# Tuning an antibody Fv against a Roadblock/LAMTOR2 domain

The surface this antibody covers combines a helix rich in charged side chains with a neighbouring loop that offers hydrophobic residues, glycines and exposed backbone. It belongs to a Roadblock/LAMTOR2 domain-containing protein from unclassified Nitrososphaerota. All structures and binding outcomes here are computed predictions rather than measurements.

Target sequence: MASKIENLEYVCKKIMDVDPTIRFVGVVNGKGKLIEGGPKQGVKPLVDQKESEMVLMEIALMARLRREHDIHLGPVNFTVSHREKVVLMTFPAGNDTIYVSATKEIDLGKVPFNISQILSSDIKK

Starting design: VH: QVQLQESGAEVMKPGASVKISCKATGYDFARSVLEWMKQRPGGGLEYIGEILPSTGKAYYNEKFKGKATFTADTSSNTAYMQLSSLTSEDSAVYYCARRHRGMDYWGQGTTLTVSS VL: DIELTQSPATLSVTPGDSVSLSCRASQSVYSILHWYQQKSHEPPRLLIKYATDLASGIPSRFSGSGSGTDFTLSINSVETEDFGMYFCGQHSLHSRTFGGGTKLEIK

Computed backbone of the complex, before any changes:
């Protein structure tokens, strides 16, 4: 059973600093609302407000669906969607989901694991 | 149940320093961000900055860098804000607040008057 | 960085009236916008969190709406204890700001 993350803003700030390719870090609750985070300073959104809300809803729905298999497969560590214009990552955090977007230059062999490490360290205590 | 109790009103001379305290009860002080705000008479609220007591890490609004300094003592569940080189512009009510999905609990405020 | 503009500055009403208060952000704050009430000589009190969610113990005559840049606080049938100041506030990663406030006063 995963521990709740107590200091969402601190976690978002730490994740934002993991790699220069990161564009956006946020915490999405079970209702698909962004409750912490935002874009890196100076980064323009790729989608408008309505599409952004739909993406956040999808993140919450998919997180709920993926938890259905935790008993047999264990909890999800992270997911990656590699799109033509952006890389999207999600990380479970109790009933919330950490959402991270990055440019395509991101090192997917390192960065998602580094983010997972931060979340494991901050949850332990 | 959650309470934030600030220190009492202060009257200070220009150039002095003051230390305002905020004692927390009823929640996990060490692992919750504590924020500081300023409110001048008839004015709006200004964010000064925040501290995470467990690490002592503080972040300051650019306008208050060099003016405000935050510390926290997790053994007494008390946060402190020091304001240095006081001027009349520092006369205000100062609040501490817990951030937990919004600023859900606020101290009662500390009135600071800086007069010559 | 992110400015919050509240309007109107003052709203004069009779108890029983319904009112709406506006908060506009200079850039999107998504749903990370909260509403606070402040009565004379008191600290602010959280009314609405995340644009729409009623805080604990707040009467249902208060409601919030909006996302992105345009937000509204609504009070259905104003009661005498509702007079005072109302602030919106946001906390993005790079900015923490409050609106200038709306004074709700008896007509």
């Amino acid at each position: 059973m995963a521990s709740k993350i107590e200091n969402l803003e601190y976690v978002c700030k730490k994740i934002m600093d993991v790699d220069p390719t990161i564009r956006f870090v946020g915490v999405v609750n079970g209702k698909g609302k962004l409750i912490e985070g935002g874009p890196k300073q100076g980064v323009k959104p790729l989608v408008d407000q309505k599409e952004s809300e739909m993406v956040l809803m999808e993140i919450a729905l998919m997180a709920r669906l993926r938890r259905e298999h935790d008993i047999h497969l264990g909890p999800v560590n992270f997911t990656v969607s590699h799109r033509e214009k952006v890389v999207l990552m999600t990380f479970p955090a109790g009933n919330d989901t950490i959402y991270v977007s990055a440019t395509k230059e991101i090192d997917l062999g390192k960065v998602p694991f580094n983010i997972s490490q931060i979340l494991s360290s901050d949850i332990k205590k | 149940q959650v309470q934030l109790q600030e220190s009492g009103a202060e009257v200070m001379k220009p150039g002095a320093s003051v230390k305002i305290s905020c004692k927390a009860t009823g929640y996990d002080f060490a692992r919750s961000v504590l924020e500081w705000m300023k409110q001048r008479p008839g004015g709006g609220l200004e964010y000064i900055g925040e501290i995470l007591p467990s690490t002592g890490k503080a972040y300051y609004n650019e306008k208050f860098k060099g003016k405000a300094t935050f510390t926290a003592d997790t053994s007494s569940n008390t946060a402190y804000m020091q304001l240095s080189s006081l001027t009349s512009e520092d006369s205000a009510v100062y609040y501490c607040a817990r951030r937990h999905r919004g600023m859900d609990y606020w101290g009662q405020g500390t009135t600071l008057t800086v007069s010559s | 960085d992110i400015e919050l503009t509240q309007s109107p500055a003052t709203l004069s009403v009779t108890p029983g009236d319904s009112v709406s208060l506006s908060c506009r952000a200079s850039q999107s704050v998504y749903s990370i916008l909260h509403w606070y009430q402040q009565k004379s000589h008191e600290p602010p009190r959280l009314l609405i969190k995340y644009a729409t969610d009623l805080a604990s113990g707040i009467p249902s005559r208060f409601s919030g709406s909006g996302s992105g840049t345009d937000f509204t606080l609504s009070i259905n049938s104003v009661e005498t204890e509702d007079f005072g100041m109302y602030f919106c506030g946001q906390h993005s990663l790079h900015s923490r700001t409050f609106g200038g406030g709306t004074k709700l006063e008896i007509k």

Numbering runs sequentially along each chain. Binder residues are marked VH or VL, and all others belong to the target. Each variant is built from and compared with the current lead, initially the starting design.

## 1. VH 52 and VL 32, 50 and 96

The first variant changes VH leucine 52 to phenylalanine, VL isoleucine 32 to valine, VL tyrosine 50 to arginine and VL arginine 96 to lysine. The original residues contact, respectively, Tyr10, Leu34 through Glu36, Lys33 and Ile35, and Glu9.

The predicted effect is strongly negative. No reliable complex emerges, so the contacts cannot identify a culprit.

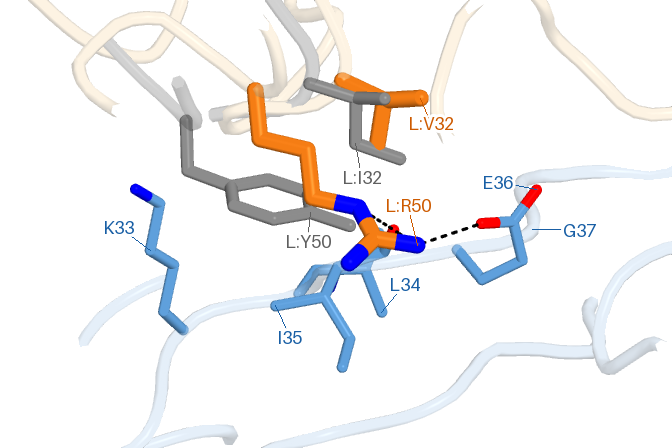
VL isoleucine 32 to valine and tyrosine 50 to arginine, with old side chains gray, new ones orange and target Lys33 through Gly37 blue. These views use one predicted model apiece and draw its polar contacts as dashes; the text follows the consensus of the predictions, so the two can differ.

## 2. VL 50 and 93

The swaps are VL tyrosine 50 to lysine and VL leucine 93 to isoleucine. The tyrosine hydrogen-bonds to Lys33 and Ile35 and rests on the latter, while the leucine covers Gly37 and Gly38.

Again the prediction is sharply negative, with no dependable pose. Lysine may be repelled by Lys33, and isoleucine, which branches near its backbone, may fit the glycines poorly.

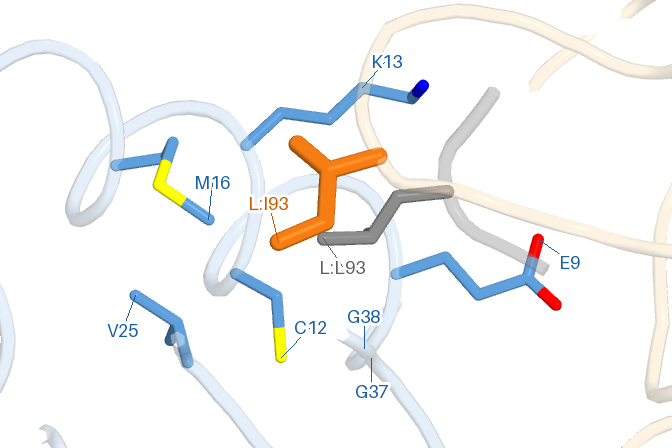
VL leucine 93 to isoleucine, with target Met16, Gly37 and Gly38.

## 3. VH 101 and VL 32, 53 and 93

VH arginine 101 to lysine and VL aspartate 53 to asparagine alter the salt-bridge partners of Asp96 and Lys33. VL isoleucine 32 to lysine and VL leucine 93 to phenylalanine replace residues lying along Leu34 through Gly38.

Together they have a large negative predicted effect, and the binder cannot be placed confidently. Putting a charge against Leu34 and Ile35 is one plausible cost.

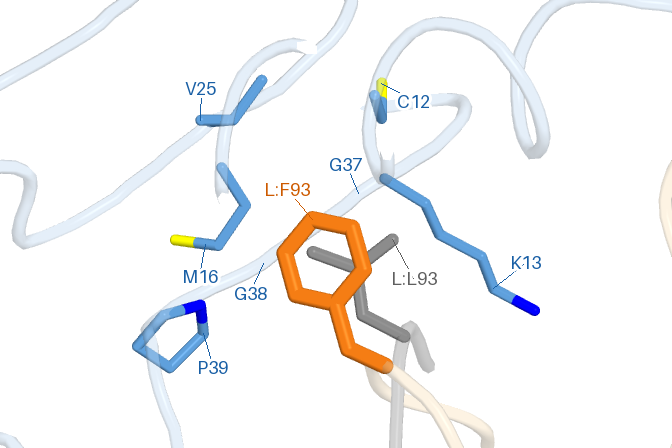
VL leucine 93 to phenylalanine, with target Met16 and Gly37 through Pro39.

## 4. VH 99 and 101

This variant changes VH arginine 99 to tyrosine and VH arginine 101 to valine. The arginines form salt bridges with Glu9 and Asp96, respectively.

The predicted effect is negative. The tyrosine hydrogen-bonds to Glu36, and the valine finds no lasting partner. That hydrogen bond probably cannot repay the lost charge pairing.

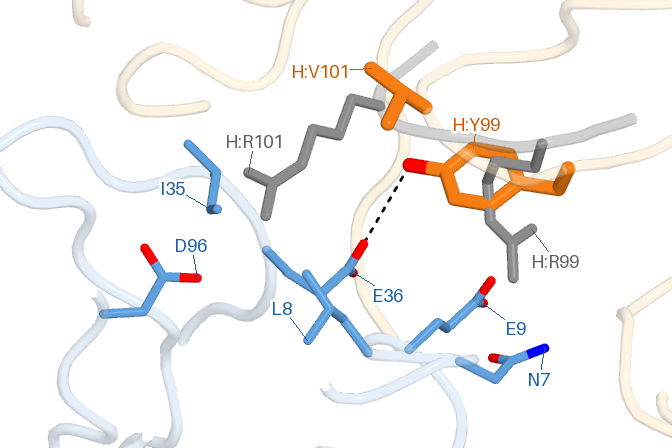
VH arginine 99 to tyrosine and arginine 101 to valine, with target Glu9, Glu36 and Asp96.

## 5. VH 101 and VL 32

VH arginine 101 to glutamine replaces the partner of Asp96, and VL isoleucine 32 to threonine replaces the side chain spanning Leu34, Ile35 and Glu36.

The modelled result is strongly negative. Glutamine makes no stable contact and threonine keeps only Ile35, although VH Lys57 now meets Tyr10. Reduced coverage of the loop likely compounds the missing salt bridge.

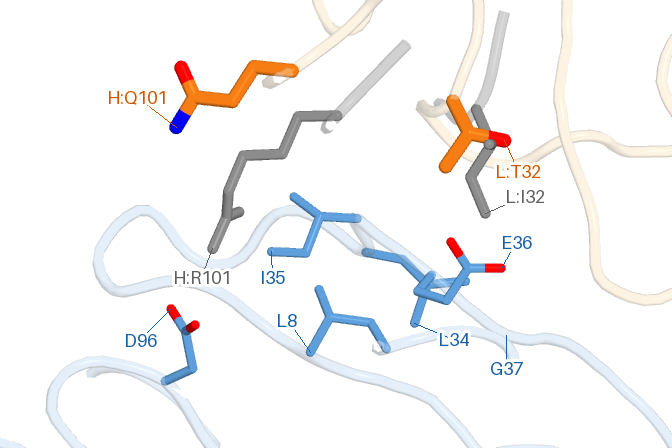
VL isoleucine 32 to threonine and VH arginine 101 to glutamine, with target Leu34, Ile35 and Asp96.

## 6. VH 52 and 101

Next come VH leucine 52 to phenylalanine, at the Tyr10 contact, and VH arginine 101 to proline, at the Asp96 salt bridge.

The predicted effect is neutral, and the current lead stays. Phenylalanine lies against Glu6 and Asn7, while proline has no steady partner. Either the salt bridge is dispensable here or the new packing offsets its loss.

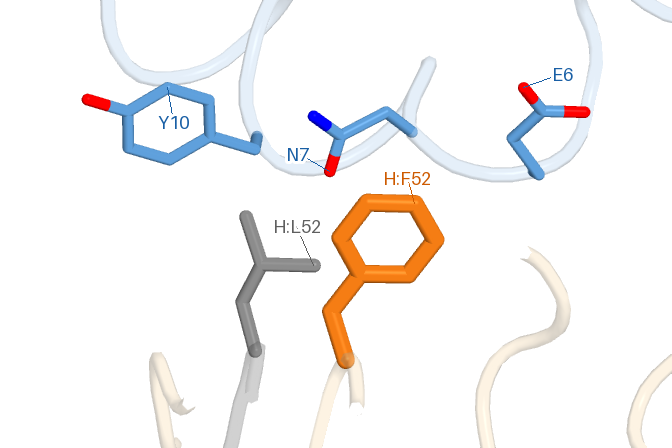
VH leucine 52 to phenylalanine, with target Glu6, Asn7 and Tyr10.

## 7. VL 30, 91, 92 and 93

All the swaps fall in VL: tyrosine 30 to arginine, histidine 91 to phenylalanine, serine 92 to valine and leucine 93 to valine. The tyrosine sits against Phe24, Leu34 and Pro39, and the leucine against the loop glycines. The other two only graze the target.

The outcome is heavily negative in prediction, with no trustworthy pose. Losing an aromatic ring from a hydrophobic patch may contribute.

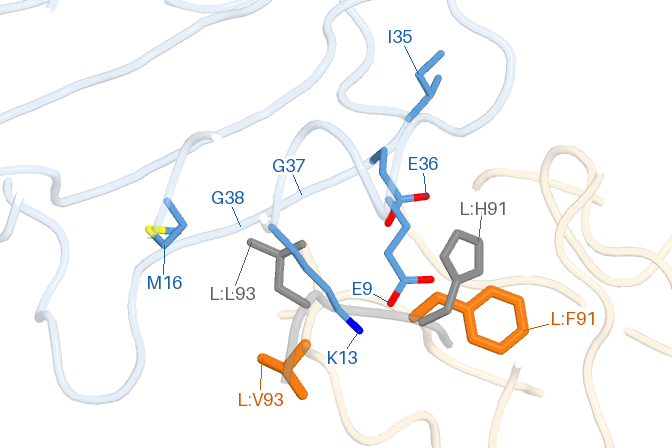
VL leucine 93 to valine and histidine 91 to phenylalanine, laid onto the earlier design's pose, with target Ile35 through Gly38.

## 8. VL 30 and 32

VL tyrosine 30 to phenylalanine removes a hydroxyl from the ring touching Phe24, Leu34 and Pro39. VL isoleucine 32 to histidine changes the contact with Leu34 through Glu36.

A strongly negative predicted effect follows, and the binding geometry is uncertain. Polar histidine is the larger chemical departure and the likelier cause, though neither swap is tested alone.

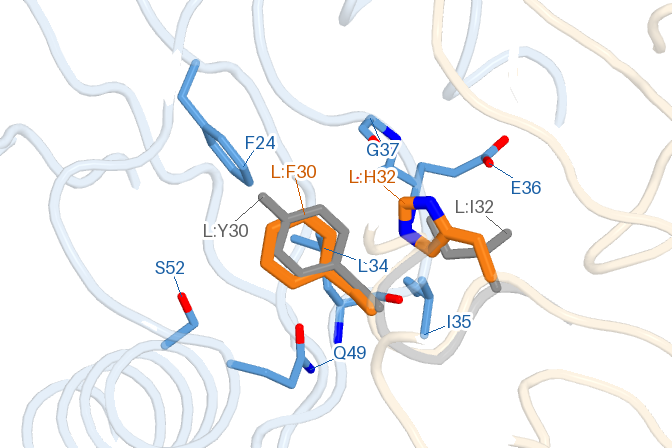
VL tyrosine 30 to phenylalanine and isoleucine 32 to histidine, with target Phe24, Leu34 and Ile35.

## 9. VL 50 and 93

Here the swaps are VL tyrosine 50 to tryptophan, at Lys33 and Ile35, and VL leucine 93 to methionine, at Gly37 and Gly38.

The predicted effect is positive, and both enter the current lead. Tryptophan preserves the tyrosine's contacts, while methionine touches Gly37 and reaches Cys12, Lys13 and Met16. Elsewhere, VH His100 gains a hydrogen bond to the Glu6 backbone, VL Ser31 meets Lys33, and VL His94 loses its bond to Pro39. A broad ring and a flexible, unbranched chain may fill the interface better, but their shares cannot be separated.

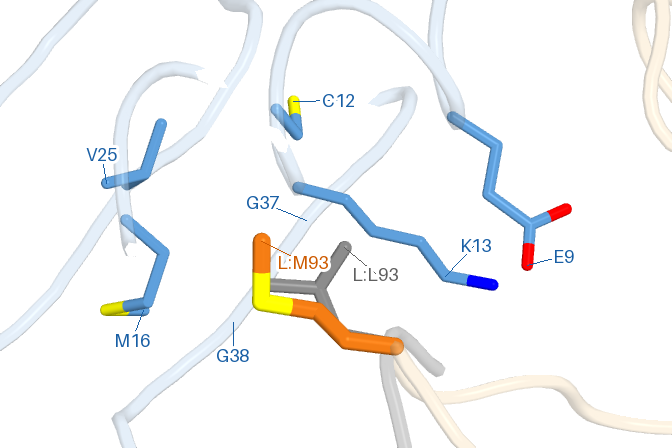
VL leucine 93 to methionine, with target Cys12, Lys13, Met16 and Gly37.

## 10. VH 32 and 99

VH serine 32 to glycine accompanies VH arginine 99 to leucine. The serine brushes Asn7, and the arginine lies against Glu9 in a salt bridge.

Predicted binding is essentially unchanged, so neither swap is kept. Glycine makes no lasting contact and leucine scarcely reaches Glu9. New packing between VH Tyr59 and Lys13 may compensate.

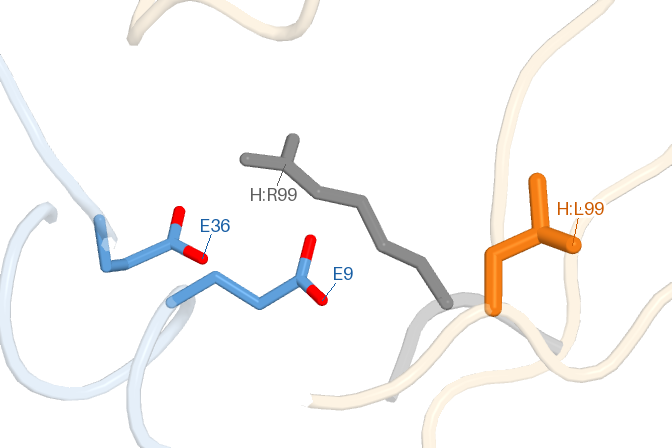
VH arginine 99 to leucine, with target Glu9 and Glu36.

## 11. VH 103 and VL 32

This variant pairs VH methionine 103 to glutamate with VL isoleucine 32 to leucine. The methionine has no stable target contact, while the isoleucine covers Leu34 through Glu36.

With a positive predicted effect, it becomes the current lead. Leucine covers the same residues, and glutamate finds no target partner. Gln49 trades a hydrogen bond with VL Ser28 for one with VL Ser67. Leucine may fit more comfortably, but the contacts do not clearly explain the gain.

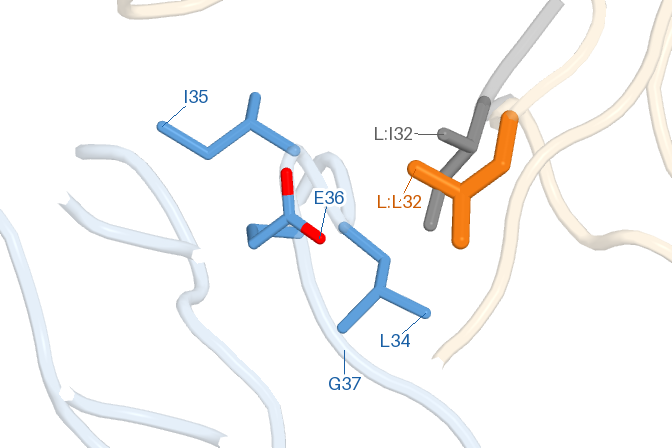
VL isoleucine 32 to leucine, with target Leu34 through Gly37.

## 12. VH 31 and 54 and VL 32 and 93

In VH, the swaps are arginine 31 to valine and serine 54 to phenylalanine; in VL, leucine 32 to tyrosine and methionine 93 to isoleucine. The arginine bonds to Asn7 and Asp122, and the serine has no steady partner. Both VL residues cover the loop, with methionine also reaching Cys12 and Met16.

The prediction is strongly negative and yields no convincing complex. Extra bulk at VL 32 and branching near the backbone at VL 93 could both disturb loop packing.

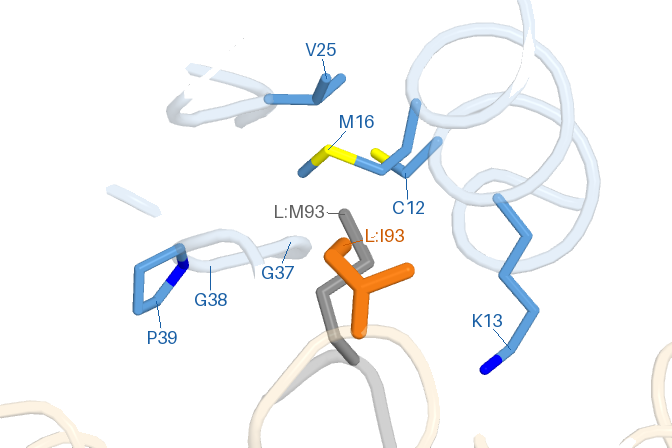
VL methionine 93 to isoleucine, with target Cys12, Met16, Gly37 and Gly38.

## 13. VH 28 and 50

The swaps are VH aspartate 28 to asparagine and VH glutamate 50 to valine. The aspartate lacks a stable contact. The glutamate, close to the like-charged Glu9 in the starting design, now pairs with Lys13.

The computed effect is neutral, leaving the current lead in place. Asparagine remains unengaged and valine skims Glu9. Gains elsewhere, including VH Tyr59 against Lys13, may balance the loss of the salt bridge and other contacts.

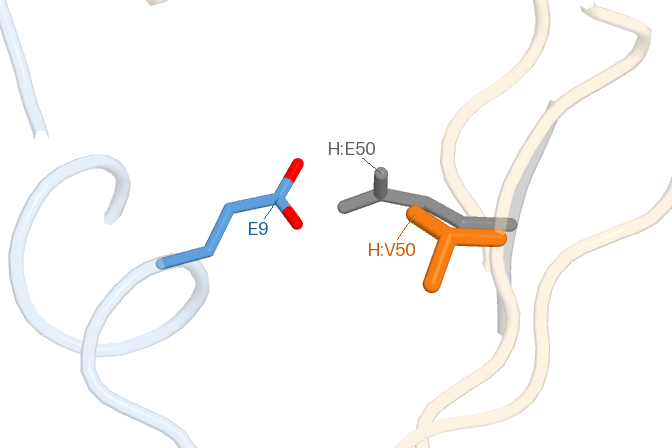
VH glutamate 50 to valine beside target Glu9, with the old binder laid onto the new pose.

## 14. VH 31 and 101

VH arginine 31 to serine replaces the partner of Asn7 and Asp122. VH arginine 101 to isoleucine replaces that of Ile5, Leu8 and Asp96.

This pair has a negative predicted effect. Serine only brushes Asn7, while isoleucine settles against Leu8, Ile35 and Glu36. The packing apparently fails to make up for the lost salt bridges and hydrogen bonds.

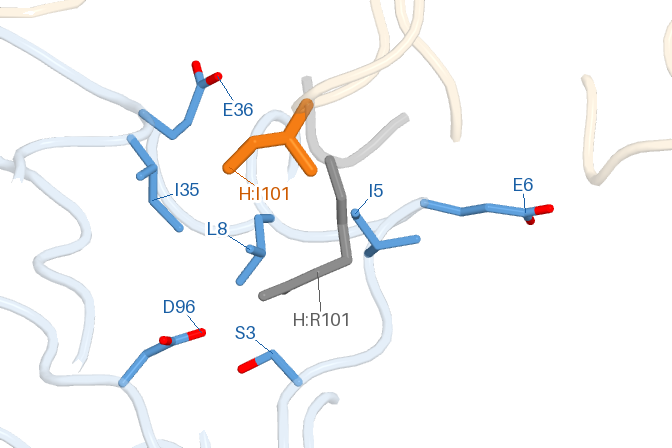
VH arginine 101 to isoleucine, with target Leu8, Ile35, Glu36 and Asp96.

## 15. VH 28, 30, 50 and 104

VH aspartate 28 to asparagine and VH glutamate 50 to valine return, joined by VH alanine 30 to threonine and VH aspartate 104 to glutamate. Of the old residues, only VH Glu50 has a steady target partner, Lys13.

The predicted effect is positive, and all four are carried forward. Asparagine lightly touches Glu6 and Lys124, threonine grazes Tyr10, and valine skims Glu9 and Lys13. VH Glu104 remains unengaged. VH Arg31, VH Ser32 and VH Val33 gain packing against Asp122, Asn7 and Glu9, respectively, though VH Arg31 loses its bond to Asn7 and VH Arg99 its packing on Glu9.

Because the returning pair is neutral in variant 13, the gain appears to need at least one of the added swaps, perhaps to settle the first VH binding loop.

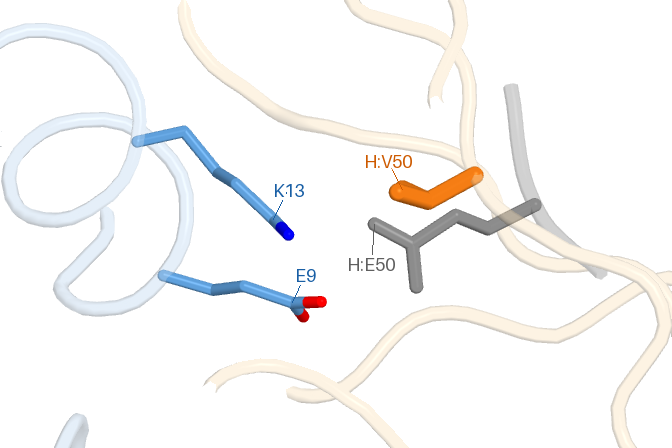
VH glutamate 50 to valine, with target Glu9 and Lys13.

## 16. VL 32 and 52

VL leucine 32 to arginine alters the contact with Leu34 through Glu36, and VL threonine 52 to valine removes a hydroxyl from a residue hydrogen-bonded to Lys33.

The effect on predicted binding is strongly negative. Arginine keeps Leu34 and bonds to the Gly37 backbone, but gives up Ile35 and Glu36. Valine makes no stable contact, and Lys33 also loses interactions with VL Ser31 and VL Trp50. The hold on the whole loop seems to loosen.

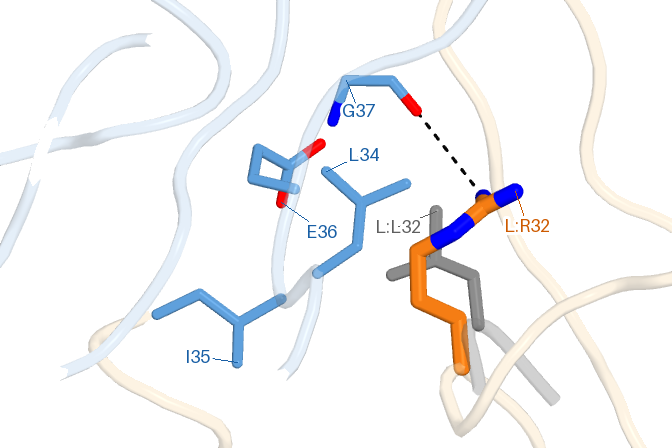
VL leucine 32 to arginine, with target Leu34 through Gly37.

## 17. VH 57 and VL 32

This variant changes VH lysine 57 to threonine and VL leucine 32 to tyrosine. The lysine forms a salt bridge with Asp17, and the leucine spans Leu34 through Glu36.

A large negative effect is predicted. Threonine has no lasting partner, and tyrosine misses Leu34, although VL Tyr30 gains Ser52. Both the lost bridge and an oversized ring may contribute.

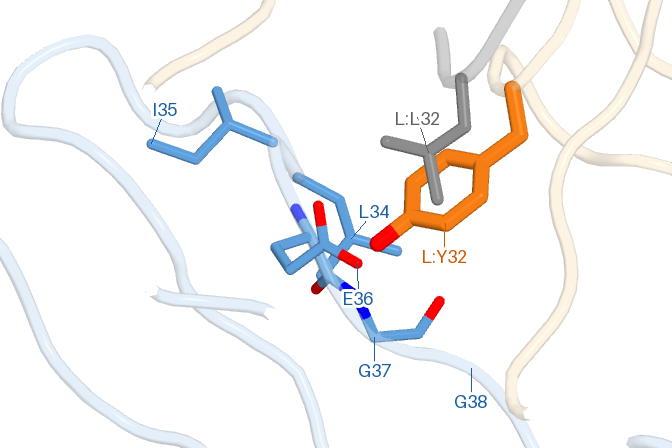
VL leucine 32 to tyrosine, with target Leu34 through Gly38.

## What this target wants from a binder

The best design is variant 15, which also carries the swaps of variants 9 and 11. It is predicted to be far better than the start, with a confidently modelled interface.

Final design: VH: QVQLQESGAEVMKPGASVKISCKATGYNFTRSVLEWMKQRPGGGLEYIGVILPSTGKAYYNEKFKGKATFTADTSSNTAYMQLSSLTSEDSAVYYCARRHRGEEYWGQGTTLTVSS VL: DIELTQSPATLSVTPGDSVSLSCRASQSVYSLLHWYQQKSHEPPRLLIKWATDLASGIPSRFSGSGSGTDFTLSINSVETEDFGMYFCGQHSMHSRTFGGGTKLEIK

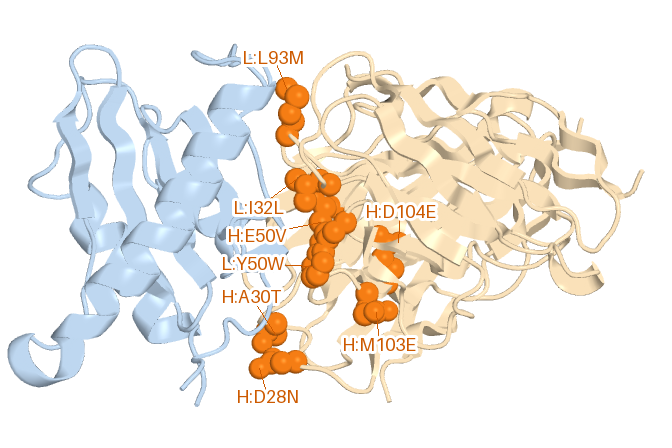
The final complex, with the target pale blue, the binder pale orange and side chains that differ from the start as orange spheres.

The predictions favor close hydrophobic coverage of the target loop from Lys33 to Pro39. VL 32 does best with leucine or isoleucine. Every variant with a smaller, polar, charged or aromatic residue there fares far worse, though always alongside other swaps. Tyrosine suits VL 30, tryptophan or tyrosine suits VL 50, and VL Thr52 and VL Asp53 supply polar partners for Lys33. Methionine or leucine suits VL 93, although the methionine's contacts shift: in the final model it rests on Pro39, while VL His94 covers Met16, Val25 and the glycines.

On VH, the predictions favor basic residues facing the target's acids: VH Arg31 with Asp122, VH Lys57 with Asp17, VH Arg99 with Glu9 and Glu36, and VH Arg101 with Asp96. VH Val33 and VH Leu52 add nonpolar packing on the helix. Losing one salt bridge is sometimes tolerated, but the predictions argue against removing two of these arginines together. More tentatively, they also disfavor a positive charge at VL 50 and isoleucine, valine or phenylalanine at VL 93.